A tryptophan on a loop stands out among the helices that make up most of this site. It belongs to our target, the flagellar export chaperone FliS from Microbacteriaceae.

Target sequence: MPTAAQTYRDNAILSASPSRLLTMLYDRLLLDLNTAKDALDAGDLAVADYRLTHAVDILSALAGSLRLDVWNAAESLLGLYIYVSNALIHCRVTRDVTLVIEAVALLEPLRQAWHQAADSLSAGTSWEVDAADDNSEVVAIA

Our starting point is a three-helix minibinder of 84 residues: DDEEDLEEFRRLWRALFEALEERFEDVDLEDLPEEARRAIRVALEWWREGAEGAEDIKDPESFGERYREFFERFAEEARKLLRR

In silico complex, binder last:
Amino acid sequence: MPTAAQTYRDNAILSASPSRLLTMLYDRLLLDLNTAKDALDAGDLAVADYRLTHAVDILSALAGSLRLDVWNAAESLLGLYIYVSNALIHCRVTRDVTLVIEAVALLEPLRQAWHQAADSLSAGTSWEVDAADDNSEVVAIA
Amino acid sequence: DDEEDLEEFRRLWRALFEALEERFEDVDLEDLPEEARRAIRVALEWWREGAEGAEDIKDPESFGERYREFFERFAEEARKLLRR
């Protein structure tokens, strides 16, 4: 039987607008990285490996969503995602927690910026609760 | 409406760039390797160029068609990852 927290999370994911899905992805990415950091510090390599792998999968989805044909400069953000992804893959081999710390420092400002942008758009319109077609935040990533 | 979607894209990009500038002024970068600091500087320039480029998009219909296709694919993948 799913817990109340699991039911809430599943409903939030199913009903989330695109901009909400993006901020939820960044929230989960940073949760994975911070959990992996704690796991590496504790010597729990199974948890560290799972969290690092999931974080890489999230970064791959973000990178794959980039719309390079719309922005010639999108290559720099793709480069950041590739850099971080490679660092996390390397961390799985070396167990060097400083690679995860670096990834958090690079990605946390992006996470906060996306939340601020999503909040700004919601405050600017009373209509942006579940607008699936209003997905300009996704285009900014892609 | 393609024009509304494009204007929303412009608002988002502008808001995102402004938020990124604010956030990176508050971050103490001295604890990061030089390569990581350089990557952040490059990303900030990319965001600024993106905001300027969004204002220059002239064809709302072409933008809207491609934008909706990407959005649906991204949302499907995001939901899968969030449930794992």

Every structure and every effect on binding here is computed, not measured. Each design is made from the best so far, the incumbent, and compared with it. Substituted residues are always the binder's, and the partners they touch are the target's.

The binder's Leu16 rests on Ala113 and Trp114, Phe24 on Pro109 and Ile40 on Leu106, while Arg66 forms a salt bridge with Asp69. Is predicted binding lower or higher after Leu16 to Ile, Phe24 to Ile, Ile40 to Val and Arg66 to Gln? Lower. No reliable pose emerges, so we cannot trace the loss to any one substitution.

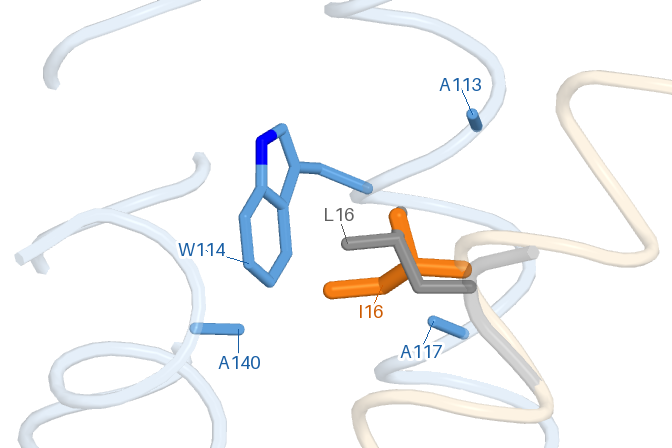
Leu16 to Ile, overlaid on the earlier pose near target Ala113 and Trp114, with the old side chain gray, the new orange and the target blue. Here and below, any dashes link polar atoms that lie close in one sampled model; some don't hold up in repeat predictions, and the text doesn't count them.

Glu35, in the second helix, lies against the target's Tyr83. Does Glu35 to Ile strengthen or weaken the modelled complex? It weakens it greatly, leaving the binder's placement uncertain. Perhaps a side chain branched close to the backbone suits this helical position less than a long, polar one.

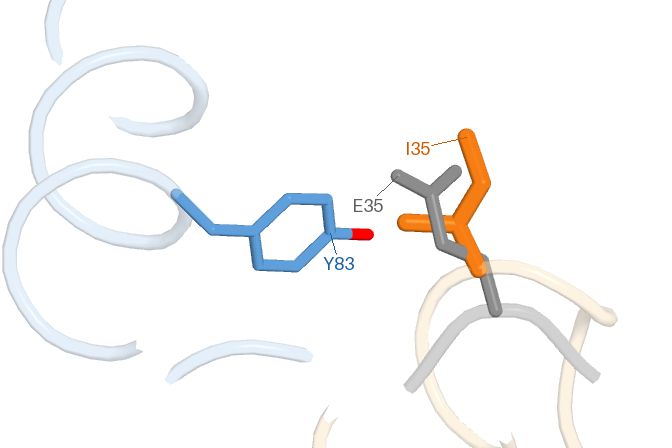
Glu35 to Ile beside target Tyr83.

Leu20 touches Leu110 and Ala113. Arg23 lies on Pro109 and hydrogen-bonds to Gln112 and Gln116. Leu32 grazes Glu102 and Ala105, and Arg83 grazes Asp10 and Ile13. Do Leu20 to Trp, Arg23 to Ser, Leu32 to Trp and Arg83 to Asn help or hurt? They hurt, by prediction. The tryptophans may crowd the interface, and serine lacks arginine's reach, but without a trustworthy pose these remain guesses.

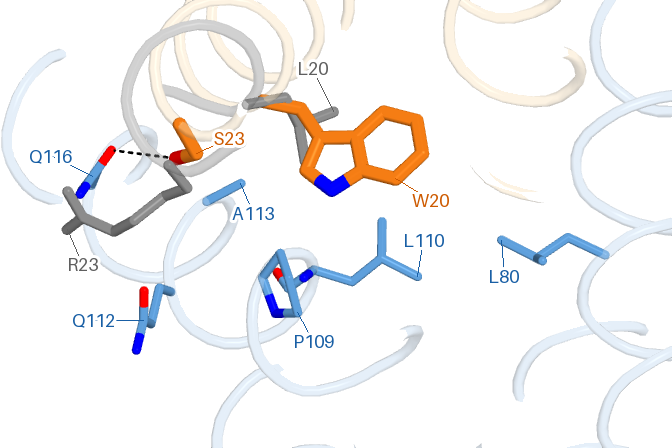
Arg23 to Ser and Leu20 to Trp near target Pro109, Leu110, Gln112, Ala113 and Gln116.

Glu8 brushes Leu121 and Asp134, and Trp13 meets the target's loop tryptophan, Trp71. The binder's Phe71 touches Pro18 and Asn135, while Leu82 sits among Ile13, Met24 and Leu25. Can you tell me whether predicted binding gets worse or better with Glu8 to Asp, Trp13 to Phe, Phe71 to Ser and Leu82 to His? Much worse, most likely, and no pose is convincing. Shrinking some hydrophobic contacts and making others polar could both contribute.

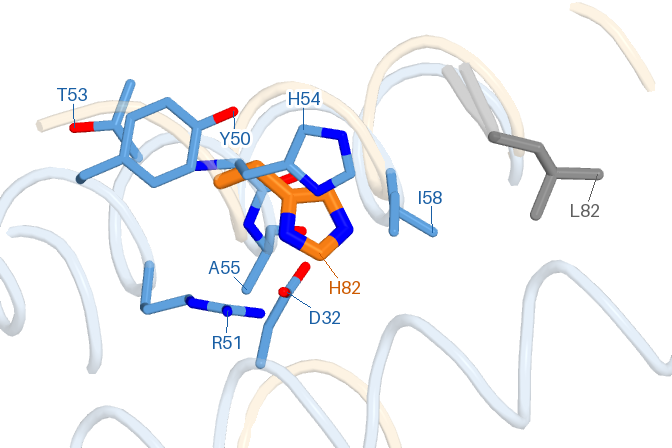
Leu82 to His, overlaid on the earlier pose near target Tyr50, His54 and Ile58.

Return to Phe24 on Pro109 and Glu35 on Tyr83. Is computed binding lower or higher after Phe24 to Tyr and Glu35 to Arg? Higher, and this design becomes the incumbent. Tyrosine keeps the ring against Pro109 and adds a hydrogen bond to the backbone of Leu106, while arginine still lies along Tyr83. The new bond is an attractive explanation, though neither substitution is tested alone.

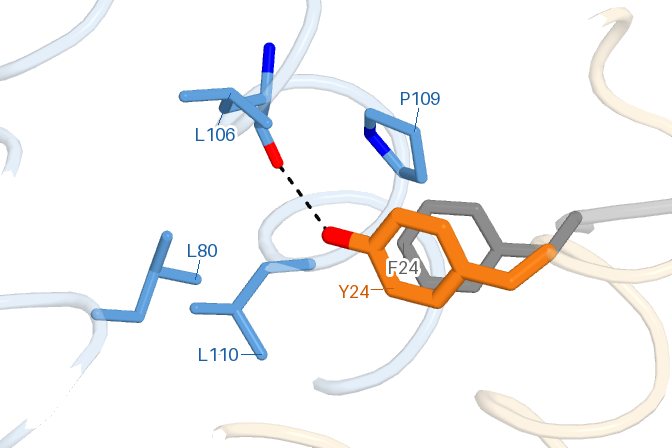
Phe24 to Tyr near target Leu106, Pro109 and Leu110.

The binder's Trp46 covers Ser76 and Leu77. Does Trp46 to Glu strengthen or weaken the predicted complex? It does neither, and the incumbent stays. Glutamate keeps only the Ser76 contact. Elsewhere the binder's Gly50 gains a backbone hydrogen bond to Trp71, while its Arg83 loses a salt bridge to Asp10. The large ring appears dispensable here.

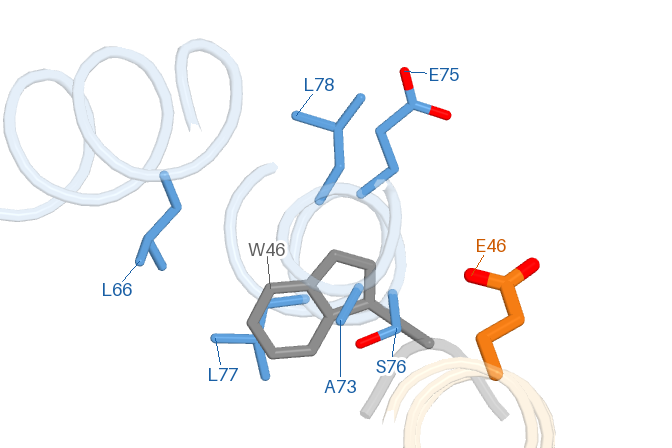
Trp46 to Glu near target Ser76 and Leu77.

Ala78 nestles against Leu21 and Leu25. Arg84, the last residue, leans on His54, pairs with Asp57 and hydrogen-bonds through its backbone to Arg28 and Tyr50. Do Ala78 to Val and Arg84 to Leu help or hurt? They hurt the modelled binding. Valine keeps alanine's partners, and leucine keeps everything but the salt bridge. That missing charge pair is a plausible cause, although valine's extra bulk may also matter.

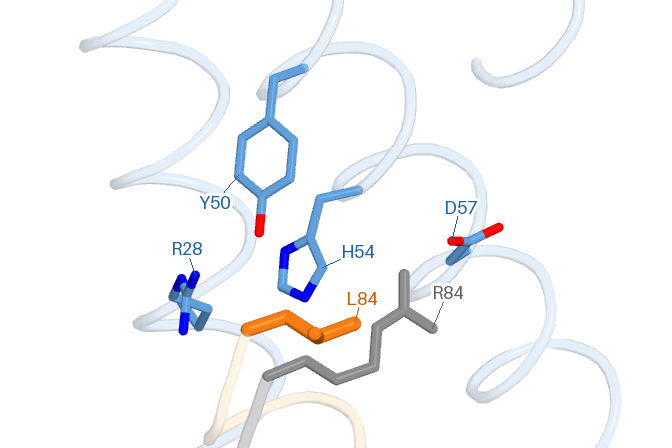
Arg84 to Leu near target Arg28, Tyr50, His54 and Asp57.

Ala15 touches Ala117, Leu20 touches Leu110 and Ala113, and Trp46 still covers Ser76 and Leu77. Would you expect binding to get worse or better with Ala15 to Val, Leu20 to Ala and Trp46 to Glu? Better, the prediction says, and all three are carried forward. Valine adds Ser120, alanine only skims leucine's former partners, and glutamate keeps Ser76. The binder's Tyr24 now reaches Leu110, and its Gly50 and Ile57 engage Trp71. Since Glu46 alone changed little, the gain probably involves the other two, perhaps by letting the first helix settle differently.

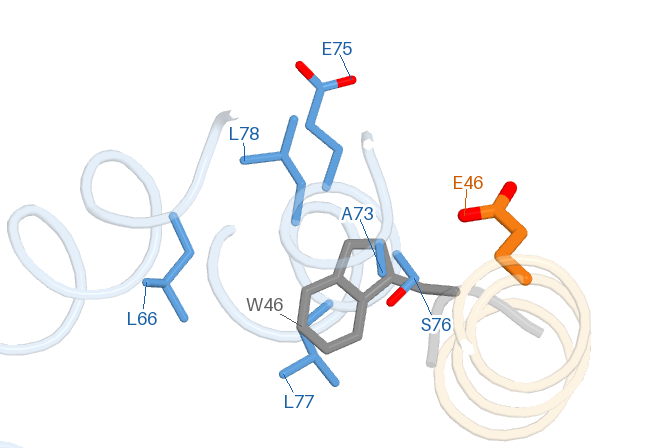
Trp46 to Glu near target Glu75, Ser76 and Leu77.

Ala43 scarcely reaches Ser76 and Leu77. Leu81 fits against Leu25, Asp57 and Ile58, with a backbone hydrogen bond to His54. Is predicted binding lower or higher after Ala43 to Ile and Leu81 to Thr? Lower. Isoleucine meets Ser76 and Leu80, and threonine trades Asp57 for Ala61, but the binder's Gly50 and Ile57 let go of Trp71. Added bulk may displace the second helix, or threonine may fill leucine's place poorly.

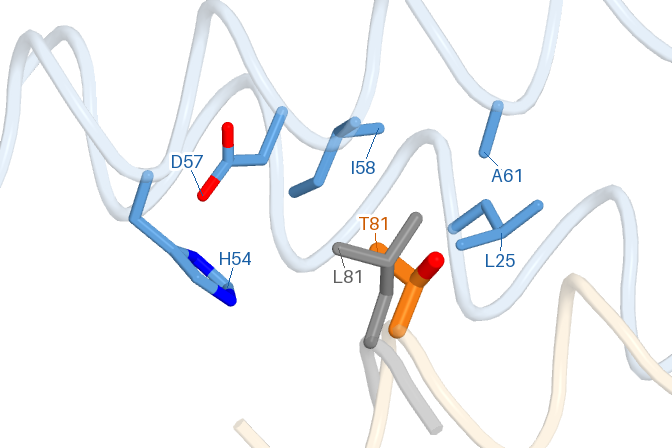
Leu81 to Thr near target Leu25, Asp57, Ile58 and Ala61.

Asp5 has no lasting partner, and Leu12 touches Trp114, Ala117 and Leu121. Arg23 retains Pro109 and both glutamines, and Phe71 rests on Pro18. Do Asp5 to Leu, Leu12 to Tyr, Arg23 to Glu and Phe71 to Val strengthen or weaken the computed complex? They strengthen it, giving a new incumbent. Tyr12 gives up Trp114 but reaches Val138 and Ala140 in the target's tail, where Leu5 also brushes Val138. Glu23 still bonds to Gln116, and Val71 keeps Pro18. The binder's Tyr67 gains Leu68 and a hydrogen bond to the backbone of Val139. A firmer hold on the tail may explain the shared gain.

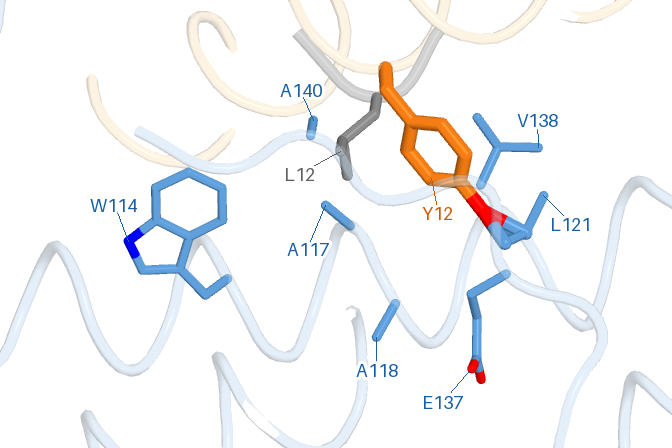
Leu12 to Tyr near target Ala117, Leu121, Val138 and Ala140.

Phe9 sits against Leu68 and Trp71 in the target's loop. Does Phe9 to His help or hurt? It hurts predicted binding. Histidine makes only glancing contact with Trp71 and Ile141, and the Gly50 hydrogen bond disappears. This patch seems to prefer a larger, nonpolar ring.

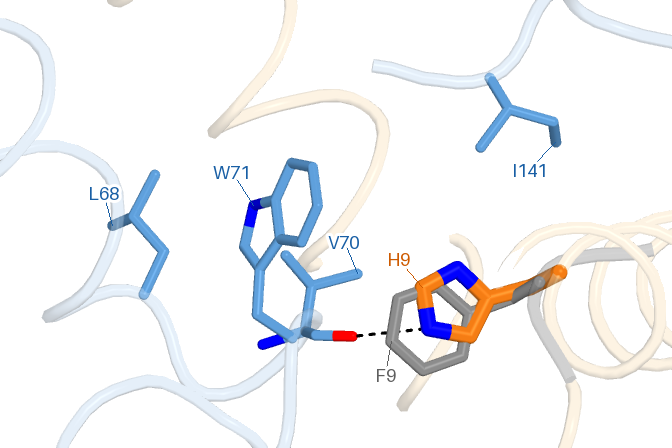
Phe9 to His near target Leu68, Trp71 and Ile141.

Besides Phe9 on that loop, we have Ile57 on Trp71, Leu32 on Glu102, Ala105 and Leu106, and Arg84 paired with Asp57. Does modelled binding get worse or better with Phe9 to Asp, Leu32 to Glu, Ile57 to Phe and Arg84 to Met? Far worse, most likely, with no dependable pose. Two acids replace hydrophobic contacts, one beside the acidic Glu102, and methionine cannot form a salt bridge. Any of these could contribute.

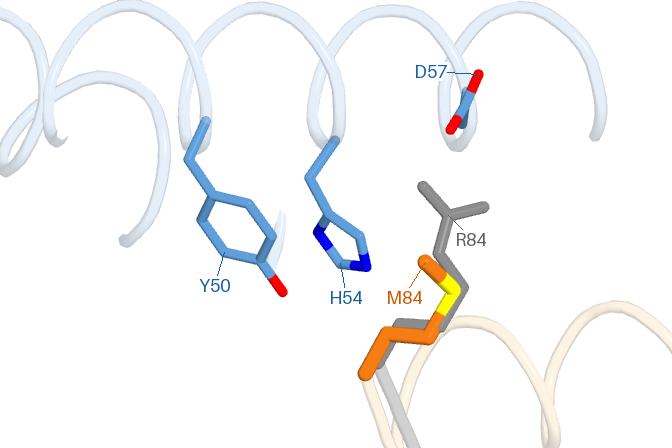
Arg84 to Met near target Tyr50, His54 and Asp57.

Phe9 and Leu32 have those same partners, and Leu81 still lies against Leu25, Asp57 and Ile58. Is predicted binding lower or higher after Phe9 to Leu, Leu32 to His and Leu81 to Ile? Lower. Leu9 leaves the loop for Val138 and Ala140, His32 keeps only Glu102, and Ile81 loses Asp57. The binder's Gly50, Ile57 and Arg66 also lose their loop contacts. Hydrophobicity alone may not suffice at position 9, though the other substitutions cloud that inference.

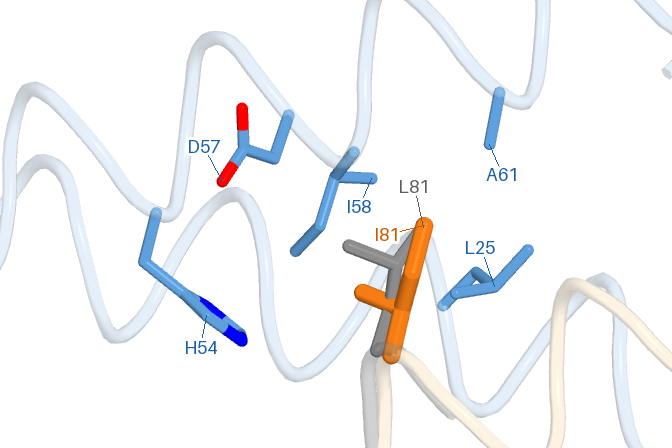
Leu81 to Ile near target Leu25, Asp57 and Ile58.

Ala19 touches Ala113 and Gln116, Glu23 bonds to Gln116, and Arg35 lies on Tyr83. Tyr67 spans Leu68 and Val139, bonding to the latter's backbone. Do Ala19 to Tyr, Glu23 to Met, Arg35 to Val and Tyr67 to Met strengthen or weaken the predicted complex? They weaken it sharply. Tyr19 and Val35 keep the old partners, but both methionines forfeit hydrogen bonds, and Met67 merely grazes Val70. Losing the link between the target's loop and tail is one likely cost.

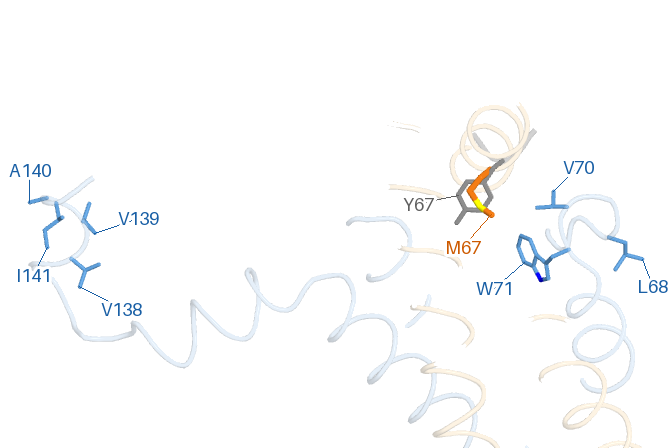
Tyr67 to Met near target Leu68, Val70 and Val139.

Glu23 rests on Pro109 and Gln112 as it reaches for Gln116, and Leu81 occupies its niche by Leu25 and Ile58. Do Glu23 to Asp and Leu81 to Tyr help or hurt? They hurt badly in the prediction, which cannot place the binder with confidence. Aspartate may be too short for the hydrogen bond, and tyrosine too large for the niche.

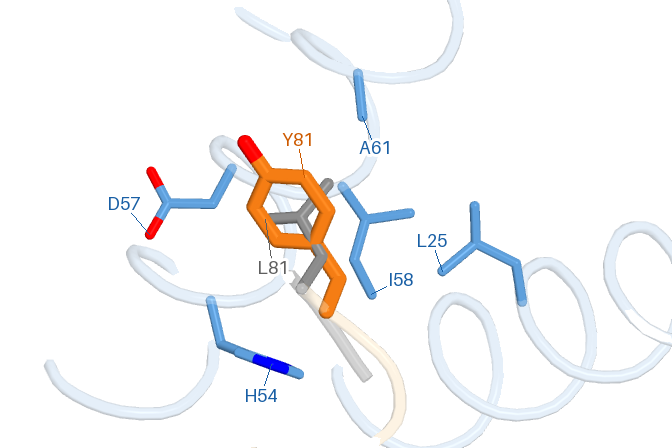
Leu81 to Tyr near target Leu25, His54 and Ile58.

Arg79 lies against Ile13 and Leu21 and hydrogen-bonds to the backbones of Ile13 and Ala16. Can you tell me whether computed binding gets worse or better with Arg79 to Met? Better, most likely, and the substitution is kept. Methionine gives up the hydrogen bonds and settles on Ile13 and Leu14, while the binder's Arg83 regains its salt bridge to Asp10. A flexible, uncharged side chain probably suits this greasy patch better.

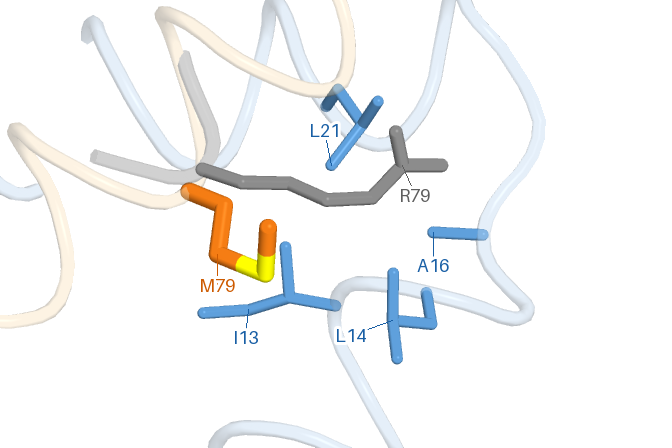
Arg79 to Met near target Ile13, Leu14, Ala16 and Leu21.

That design is the best overall, with a confidently modelled interface and far better predicted binding than the start. It carries Leu5, Tyr12, Val15, Ala20, Glu23, Tyr24, Arg35, Glu46, Val71 and Met79.

Final sequence: DDEELLEEFRRYWRVLFEAAEEEYEDVDLEDLPERARRAIRVALEEWREGAEGAEDIKDPESFGERYREFVERFAEEAMKLLRR

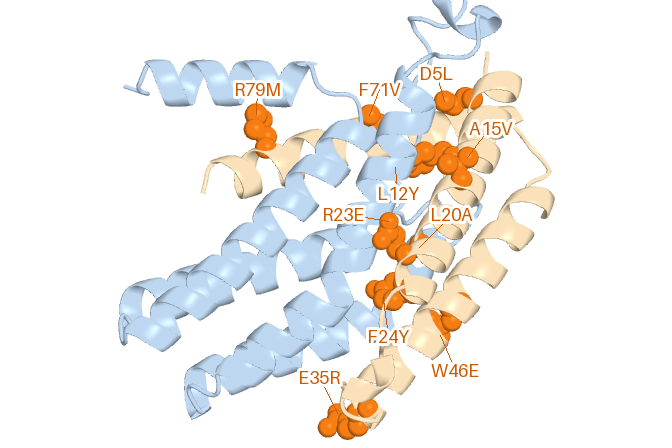
The final complex, with the target pale blue, the binder pale orange and side chains that differ from the start as orange spheres.

So what does this target want? The predictions favor a broad hydrophobic surface with polar anchors at its edges. Single substitutions give the clearest guidance for the binder: phenylalanine over histidine at 9, against the target's Leu68 and Trp71; methionine over arginine at 79, against Ile13 and Leu14; and no isoleucine at 35, where glutamate and arginine both sit on Tyr83. Position 46 needs no large ring.

Grouped substitutions, less certainly, favor binder tyrosines at 12 and 67 for the target's tail and at 24 for the Leu106 backbone. They also favor leucines at 32, 81 and 82, a small residue at 20, a polar side chain at 23 long enough to reach Gln116, and arginine at 84 opposite Asp57. They argue against putting polar groups on the hydrophobic contacts, changing the shape of Leu81, or loosening the binder's hold on the loop that carries Trp71.